Client: The target is a DUF1569 domain-containing protein from Myxococcota.

Target sequence: MSRTLRMMTWERVRTELDALERAEGASVPGPWTLPQVLVHCAQSIDCSLDGYPRLRPALFRATIGRIAKRKFLSQGFMSHGLDAAIPGAPALEDAGLAPALARLRQAITRFEAADASALKPHLAYGPCDKREYEALHAMHLADHLCAVQRFPAPRAA

Starting minibinder: EDIFEIFEKFAEELEEYEKRGASPEEMKKLYEKFLKKLEKYFDEQGFSEADYEAFFEENDPFFEKFYDKAHPFFSKIIDVIFKKIQ

Consultant: Every structure and binding effect discussed here is predicted by computation, not measured.

Client: The first variant is F82M. Binder Phe82 lies against target Phe60, Ala68, Phe72, Ala124 and Tyr125, with a backbone hydrogen bond to Gly81. Does the substitution raise, lower or preserve binding?

Consultant: It preserves predicted binding, and the starting design remains the reference, the best so far, on which each variant is built. Met82 keeps target Ala68, Phe72 and Tyr125 but loses the rest. New contacts from binder Asp79 and Lys83 to target Ser79 and His80 may compensate.

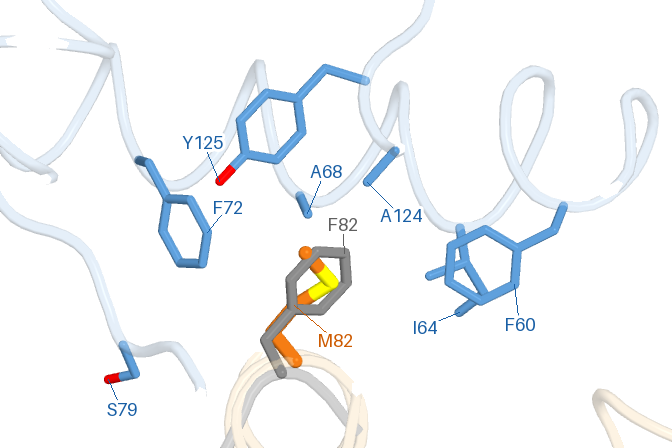
F82M, with the old side chain gray, the new one orange, and target residues including Phe60, Phe72 and Tyr125 blue. The close-ups each come from a single predicted structure, whose polar contacts are dashed; some don't hold up in repeat predictions, and the text doesn't count them.

Client: Binder Ile78 nestles among target Ile64, Ile67, Ala68, Lys71 and Phe72. Briefly, I78R and binding?

Consultant: It severely impairs predicted binding, and no reliable bound arrangement emerges. Arginine probably fits poorly because it brings a charge into a largely nonpolar patch, next to the target's positive Lys71.

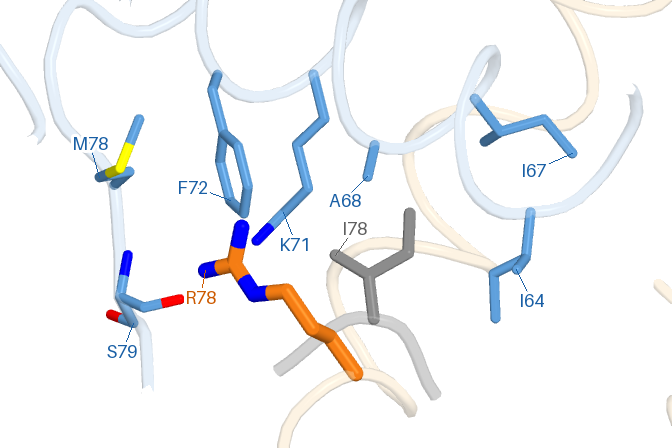
I78R overlaid on the reference pose, with target Ile64, Ile67, Ala68, Lys71 and Phe72.

Client: Binder Phe42, in the second helix, rests on target Leu59. Suppose I claim F42L binds better than the reference. Do you agree?

Consultant: I disagree; it is predicted to bind worse. Leu42 only grazes target Leu59, suggesting that hydrophobic character is not enough here without the ring's reach.

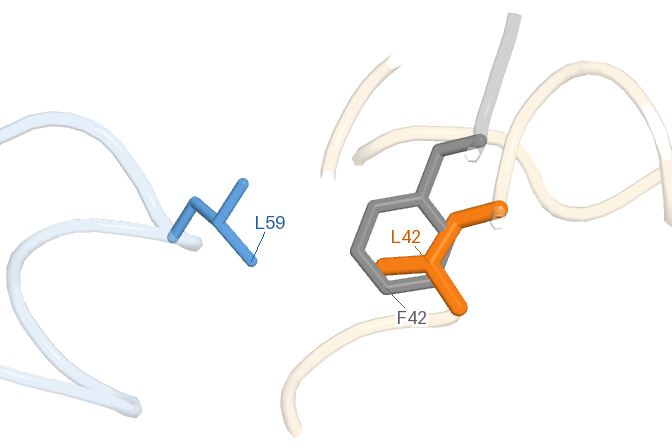
F42L beside target Leu59.

Client: Binder Phe66, in the third helix, just brushes target Ile67. Could you tell me whether F66M improves affinity?

Consultant: No, computed affinity is steady, and the reference stays. Met66 has no lasting target contact, so the position seems peripheral. Elsewhere, contacts are traded: binder Phe56 gains target Thr63, for instance, while binder Glu53 loses its salt bridge to target Arg61.

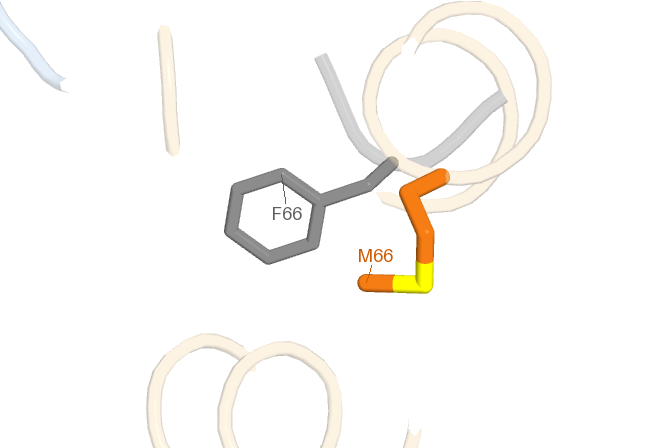
F66M, with the earlier binder overlaid on the new pose and no target residue near enough to draw.

Client: Binder Tyr52 touches target Ala58 and Leu59, binder Phe74 covers target Ile64 and Ile67, and binder Asp79 pairs with target Lys71. Would binding be better or worse after Y52W/F74Y/D79E?

Consultant: Far worse, according to the prediction. The binder's placement is too uncertain to read new contacts. A bulkier ring, a hydroxyl against nonpolar residues or a longer acid could each interfere, and their effects cannot be separated.

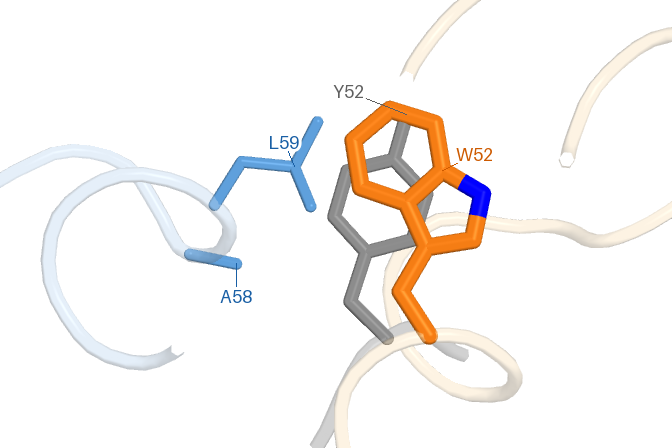
Y52W beside target Ala58 and Leu59.

Client: Binder Phe56 sits against target Leu59 and Ala62. Explain what F56S does to binding.

Consultant: It impairs modelled binding. Ser56 hydrogen-bonds to target Arg66, and binder Gln86 reaches target His40 and His140, but these gains apparently do not replace the ring's nonpolar packing.

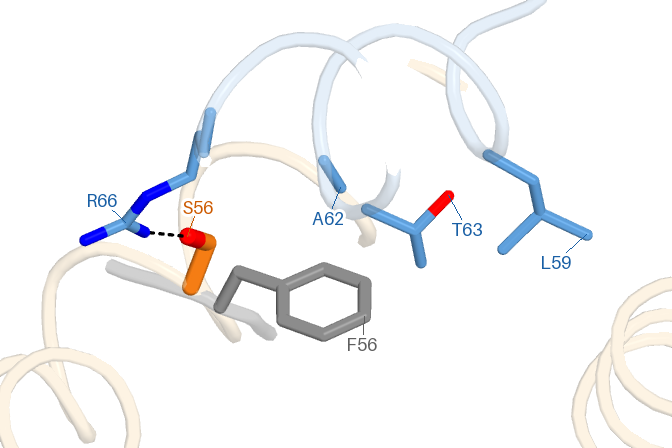
F56S with target Leu59, Ala62, Thr63 and Arg66.

Client: Binder Leu35 meets target Leu59, binder Glu49 meets target Ala58, and binder Tyr52 meets both. Does L35I/E49M/Y52F raise, lower or preserve binding?

Consultant: It lowers predicted binding. All the new side chains touch target Leu59, and Phe52 also reaches target Ala62 and Thr63. However, binder Tyr31 loses its hydrogen bond to target Thr63 and its packing against Ile64. That rearrangement may be the cost, though no single substitution can be blamed.

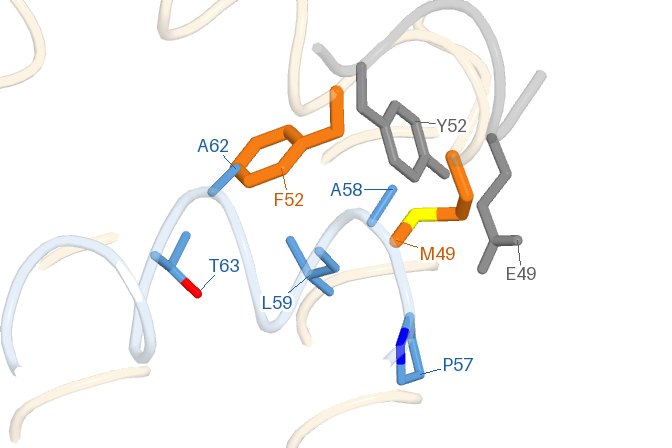
Y52F and E49M with target Ala58, Leu59, Ala62 and Thr63.

Client: Binder Ser75 touches and hydrogen-bonds to target Lys71. In short, what does S75Y do?

Consultant: It has no appreciable effect on predicted binding, so serine stays. Tyr75 leans on target Ile67 and Lys71, plausibly making up in packing for the lost hydrogen bond.

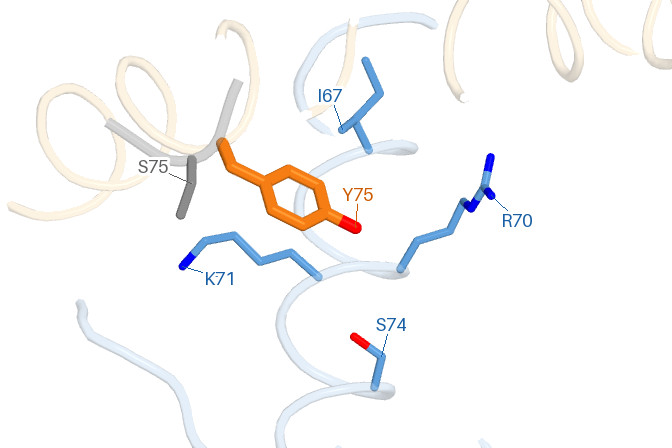
S75Y with target Ile67, Arg70, Lys71 and Ser74.

Client: F74H replaces the binder ring covering target Ile64 and Ile67. Say this variant beats the reference: agree or disagree?

Consultant: Disagree; it is predicted to bind far worse, with no dependable placement on the target. Histidine is smaller and more polar, so these isoleucines seem to need a hydrophobic partner, not merely a ring.

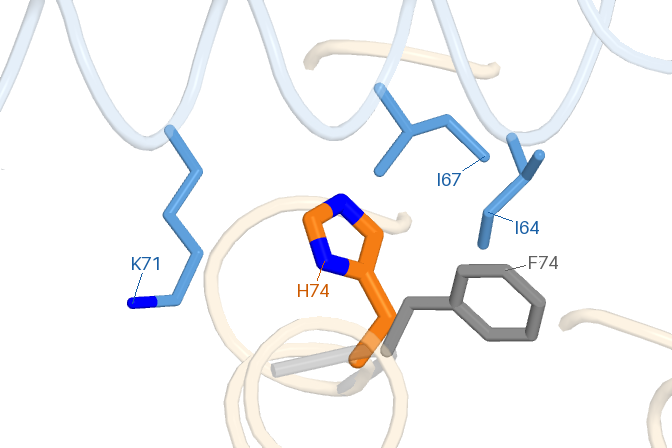
F74H with target Ile64, Ile67 and Lys71.

Client: Gln86, at the binder's C-terminus, has no stable contact with the target. Does Q86P improve affinity?

Consultant: Yes, predicted affinity improves, and this variant becomes the reference. Pro86 settles against target Ala84, Ala85, Ile86 and Leu123, and its backbone hydrogen-bonds to target His80. The rigid, nonpolar ring likely turns a loose end into an anchor, at a position where proline has no helix to interrupt.

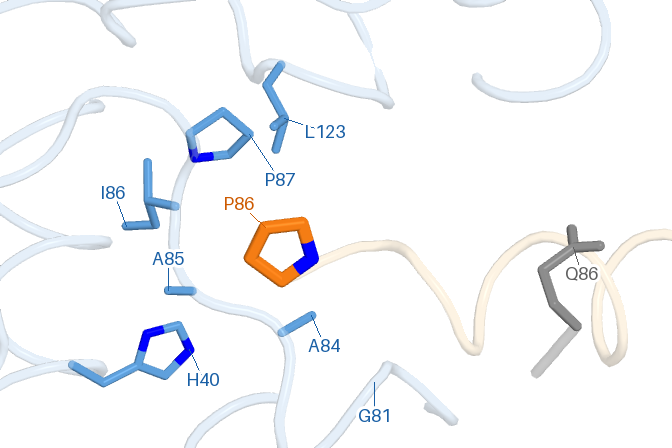
Q86P, with the earlier binder overlaid on the new pose, near target Ala84, Ala85, Ile86 and Leu123.

Client: Binder Phe56 now contacts target Leu59, Ala62 and Thr63. Would binding be better or worse after F56Y?

Consultant: Worse, in the prediction. Of those target residues, Tyr56 keeps only Ala62. Serine and tyrosine both lose packing here despite their different sizes, which suggests a preference for a large, wholly nonpolar side chain.

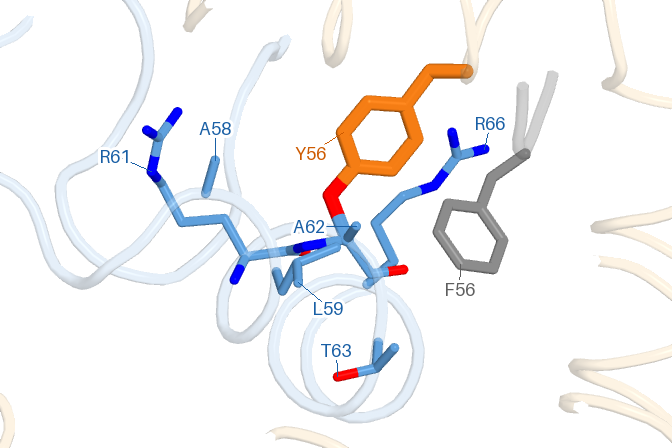
F56Y with target Leu59, Ala62, Thr63 and their neighbours.

Client: Binder Lys83 hydrogen-bonds to target Ser79. What does K83Y do to binding?

Consultant: It weakens computed binding. Tyr83 merely skims target His80 and Gly81. Binder Pro86 also loses its hydrogen bond to target His80, and binder Phe82 trades target Phe72 for Ile64, so the new ring may unsettle this end of the binder.

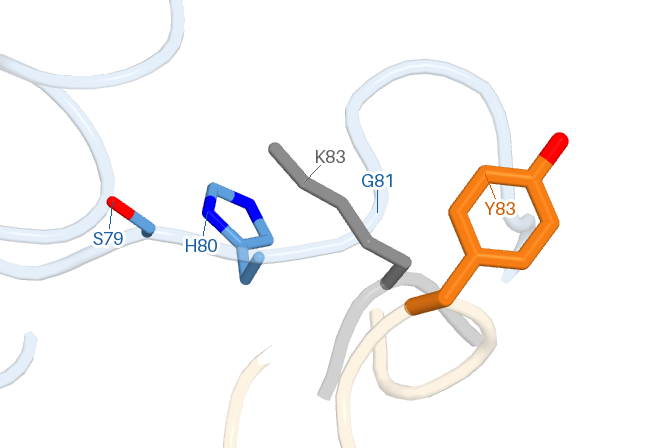
K83Y with target Ser79, His80 and Gly81.

Client: Binder Glu64 and Asp68 form salt bridges with target Arg70, while binder Pro86 holds the target loop around Ala85. Does E64D/D68E/P86G raise, lower or preserve binding?

Consultant: It is expected to lower it. Asp64 pairs with target Arg66 and Arg70, but Glu68 hardly reaches the latter. Gly86 makes backbone hydrogen bonds to target His40 and His140 while giving up proline's packing. That loss is a plausible cause, although the altered acids may contribute.

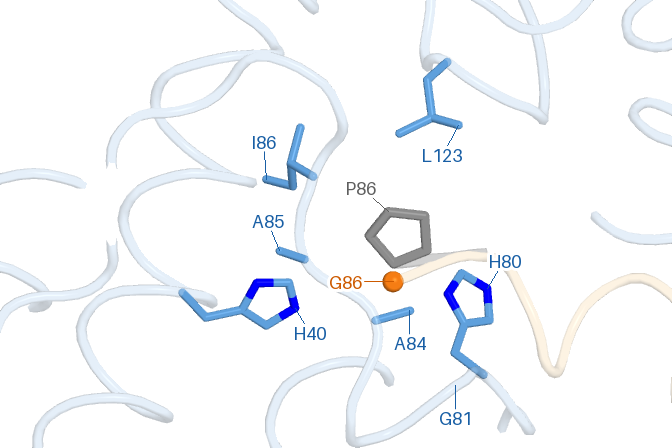
P86G with target His40, His80, Ala84, Ala85, Ile86 and Leu123.

Client: Binder Glu57 pairs with target Arg66, binder Phe74 covers target Ile64 and Ile67, and binder Phe82 fills the pocket by target Phe72 and Tyr125. Would you agree that E57N/F74Y/F82Y binds better than the reference?

Consultant: No; it is predicted to bind far worse. Asn57 loses the salt bridge, and Tyr74 loses target Ile64. Tyr82 keeps the pocket contacts and adds a hydrogen bond to the backbone of target Ala124. Given F74H, added polarity at binder position 74 is a reasonable suspect, but this variant does not isolate it.

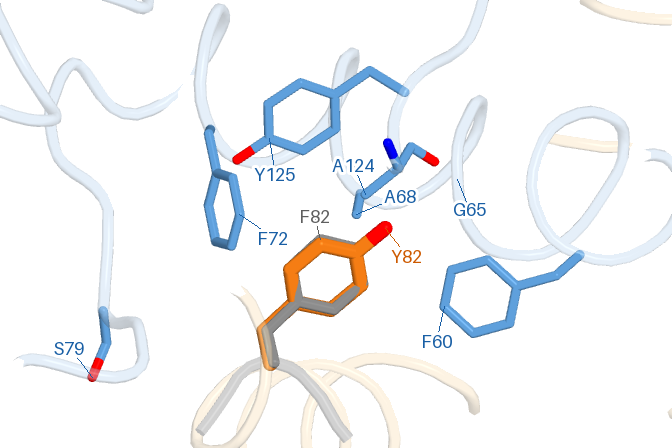
F82Y with target Phe60, Ala68, Phe72, Ala124 and Tyr125.

Client: Binder Tyr67 lies along target Arg66 and Ile67. Briefly, Y67A and binding?

Consultant: It improves predicted binding, so Y67A joins Q86P in the reference. Ala67 keeps both contacts and adds target Arg70. Some packing is lost elsewhere, but binder Phe7 and Phe34 gain target Thr63, and binder Glu49 hydrogen-bonds to the backbone of target Ala58. A small, helix-favoring residue may let the binder seat itself more comfortably.

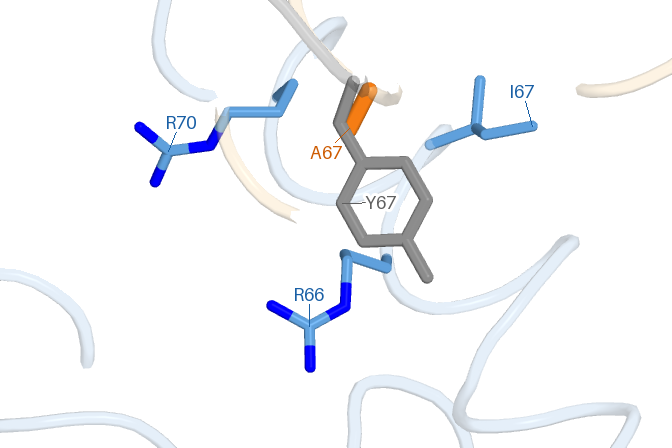
Y67A, with the earlier binder overlaid on the new pose, beside target Arg66, Ile67 and Arg70.

Client: Binder Leu35 now makes only glancing contact with target Leu59 and Thr63. Can you say whether L35Q improves affinity?

Consultant: It does not; modelled affinity drops. Gln35 finds no consistent partner on the target, and binder Tyr31 loses its hydrogen bond to target Thr63. Leucine may help position its neighbours in this particular design.

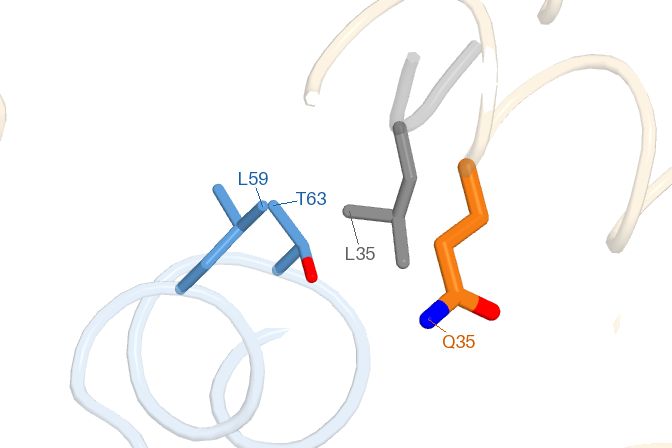
L35Q with target Leu59 and Thr63.

Client: Binder Leu35 still grazes the target, and binder Tyr52 touches target Ala58 and Leu59. Binder Phe82 sits among target Ala68, Phe72, His80, Ala124 and Tyr125. Would binding be better or worse after L35Q/Y52I/F82W?

Consultant: Better, by prediction, and all three substitutions enter the reference. Gln35 remains marginal, while Ile52 keeps target Ala58 and Leu59. Trp82 retains the pocket contacts, adds target Phe60, Ile64 and Gly65, and hydrogen-bonds to target Tyr125. Since L35Q alone is unfavorable, the gain probably involves the other substitutions. A better-filled pocket is an attractive explanation, but its share cannot be separated from that of Y52I.

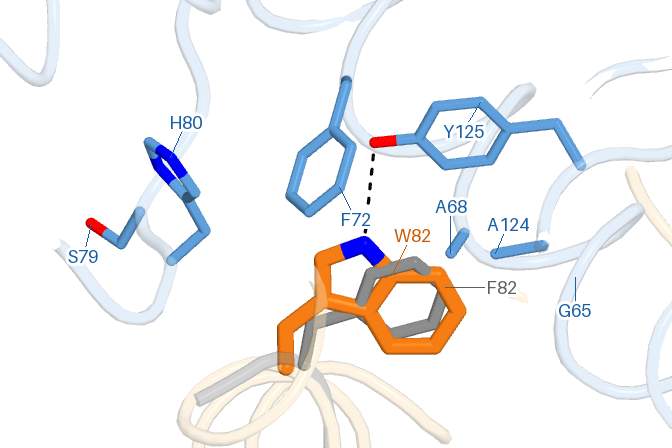
F82W with target Gly65, Ala68, Phe72, His80, Ala124 and Tyr125.

Client: Binder Ile52 rests on target Ala58 and Leu59. Explain what I52A does to binding.

Consultant: It impairs predicted binding. Ala52 loses target Leu59 and scarcely reaches Ala58, and binder Phe56 loses target Thr63. A methyl group is probably too short to cover this patch.

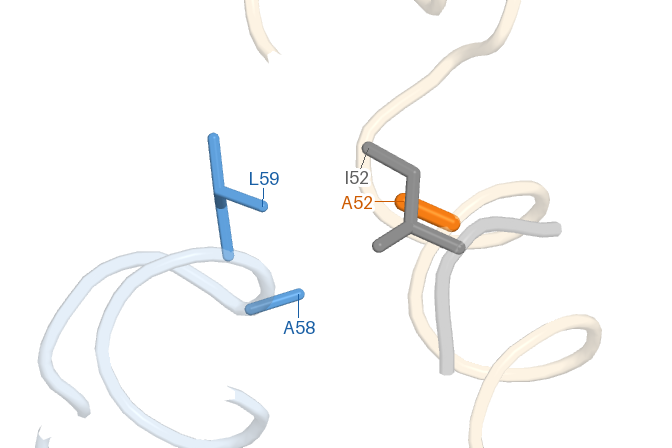
I52A beside target Ala58 and Leu59.

Client: Which design is best overall?

Consultant: The one carrying L35Q/Y52I/Y67A/F82W/Q86P. It is predicted to bind far better than the starting design, and its interface is modelled with confidence.

Final sequence: EDIFEIFEKFAEELEEYEKRGASPEEMKKLYEKFQKKLEKYFDEQGFSEADIEAFFEENDPFFEKFADKAHPFFSKIIDVIWKKIP

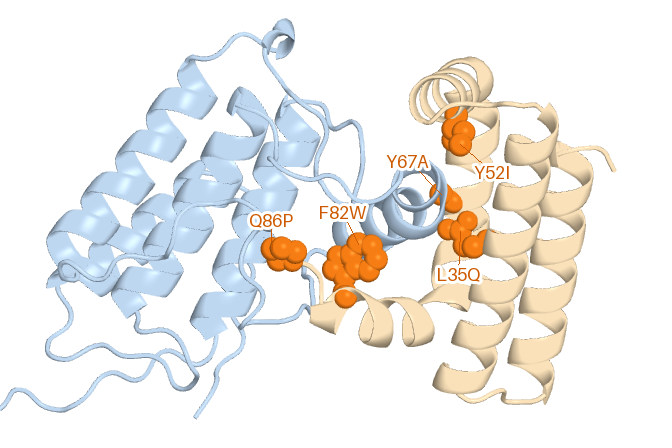
The final complex, with the target pale blue, the binder pale orange and side chains that differ from the start as orange spheres.

Client: What does this target want from a binder?

Consultant: The predictions favor a long hydrophobic face, mostly on the binder's third helix, laid along the target from Ala58 to Phe72. Binder Phe74 and Ile78 cover target Ile64 and Ile67 at its centre. Around target Leu59, the binder does best with substantial nonpolar side chains: phenylalanine at 42 and 56, and isoleucine over alanine at 52. At binder position 67, however, small alanine is favored over tyrosine.

The pocket by target Phe72 and Tyr125 accepts phenylalanine or methionine at binder position 82, and holds tryptophan in the best combination. Proline at binder position 86 extends the interface onto the target's loops. Along the edge, binder Glu53, Asp60, Glu64 and Asp79 supply negative charges for target Arg61, Arg66, Arg70 and Lys71, though no variant tests those acids singly.

Above all, the predictions argue against charge or added polarity at binder positions 74 and 78. They also disfavor a hydroxyl at 56, a shorter side chain at 42, alanine at 52 and tyrosine in place of Lys83. Keeping the nonpolar patches well covered generally fares better than trading that cover for a new hydrogen bond.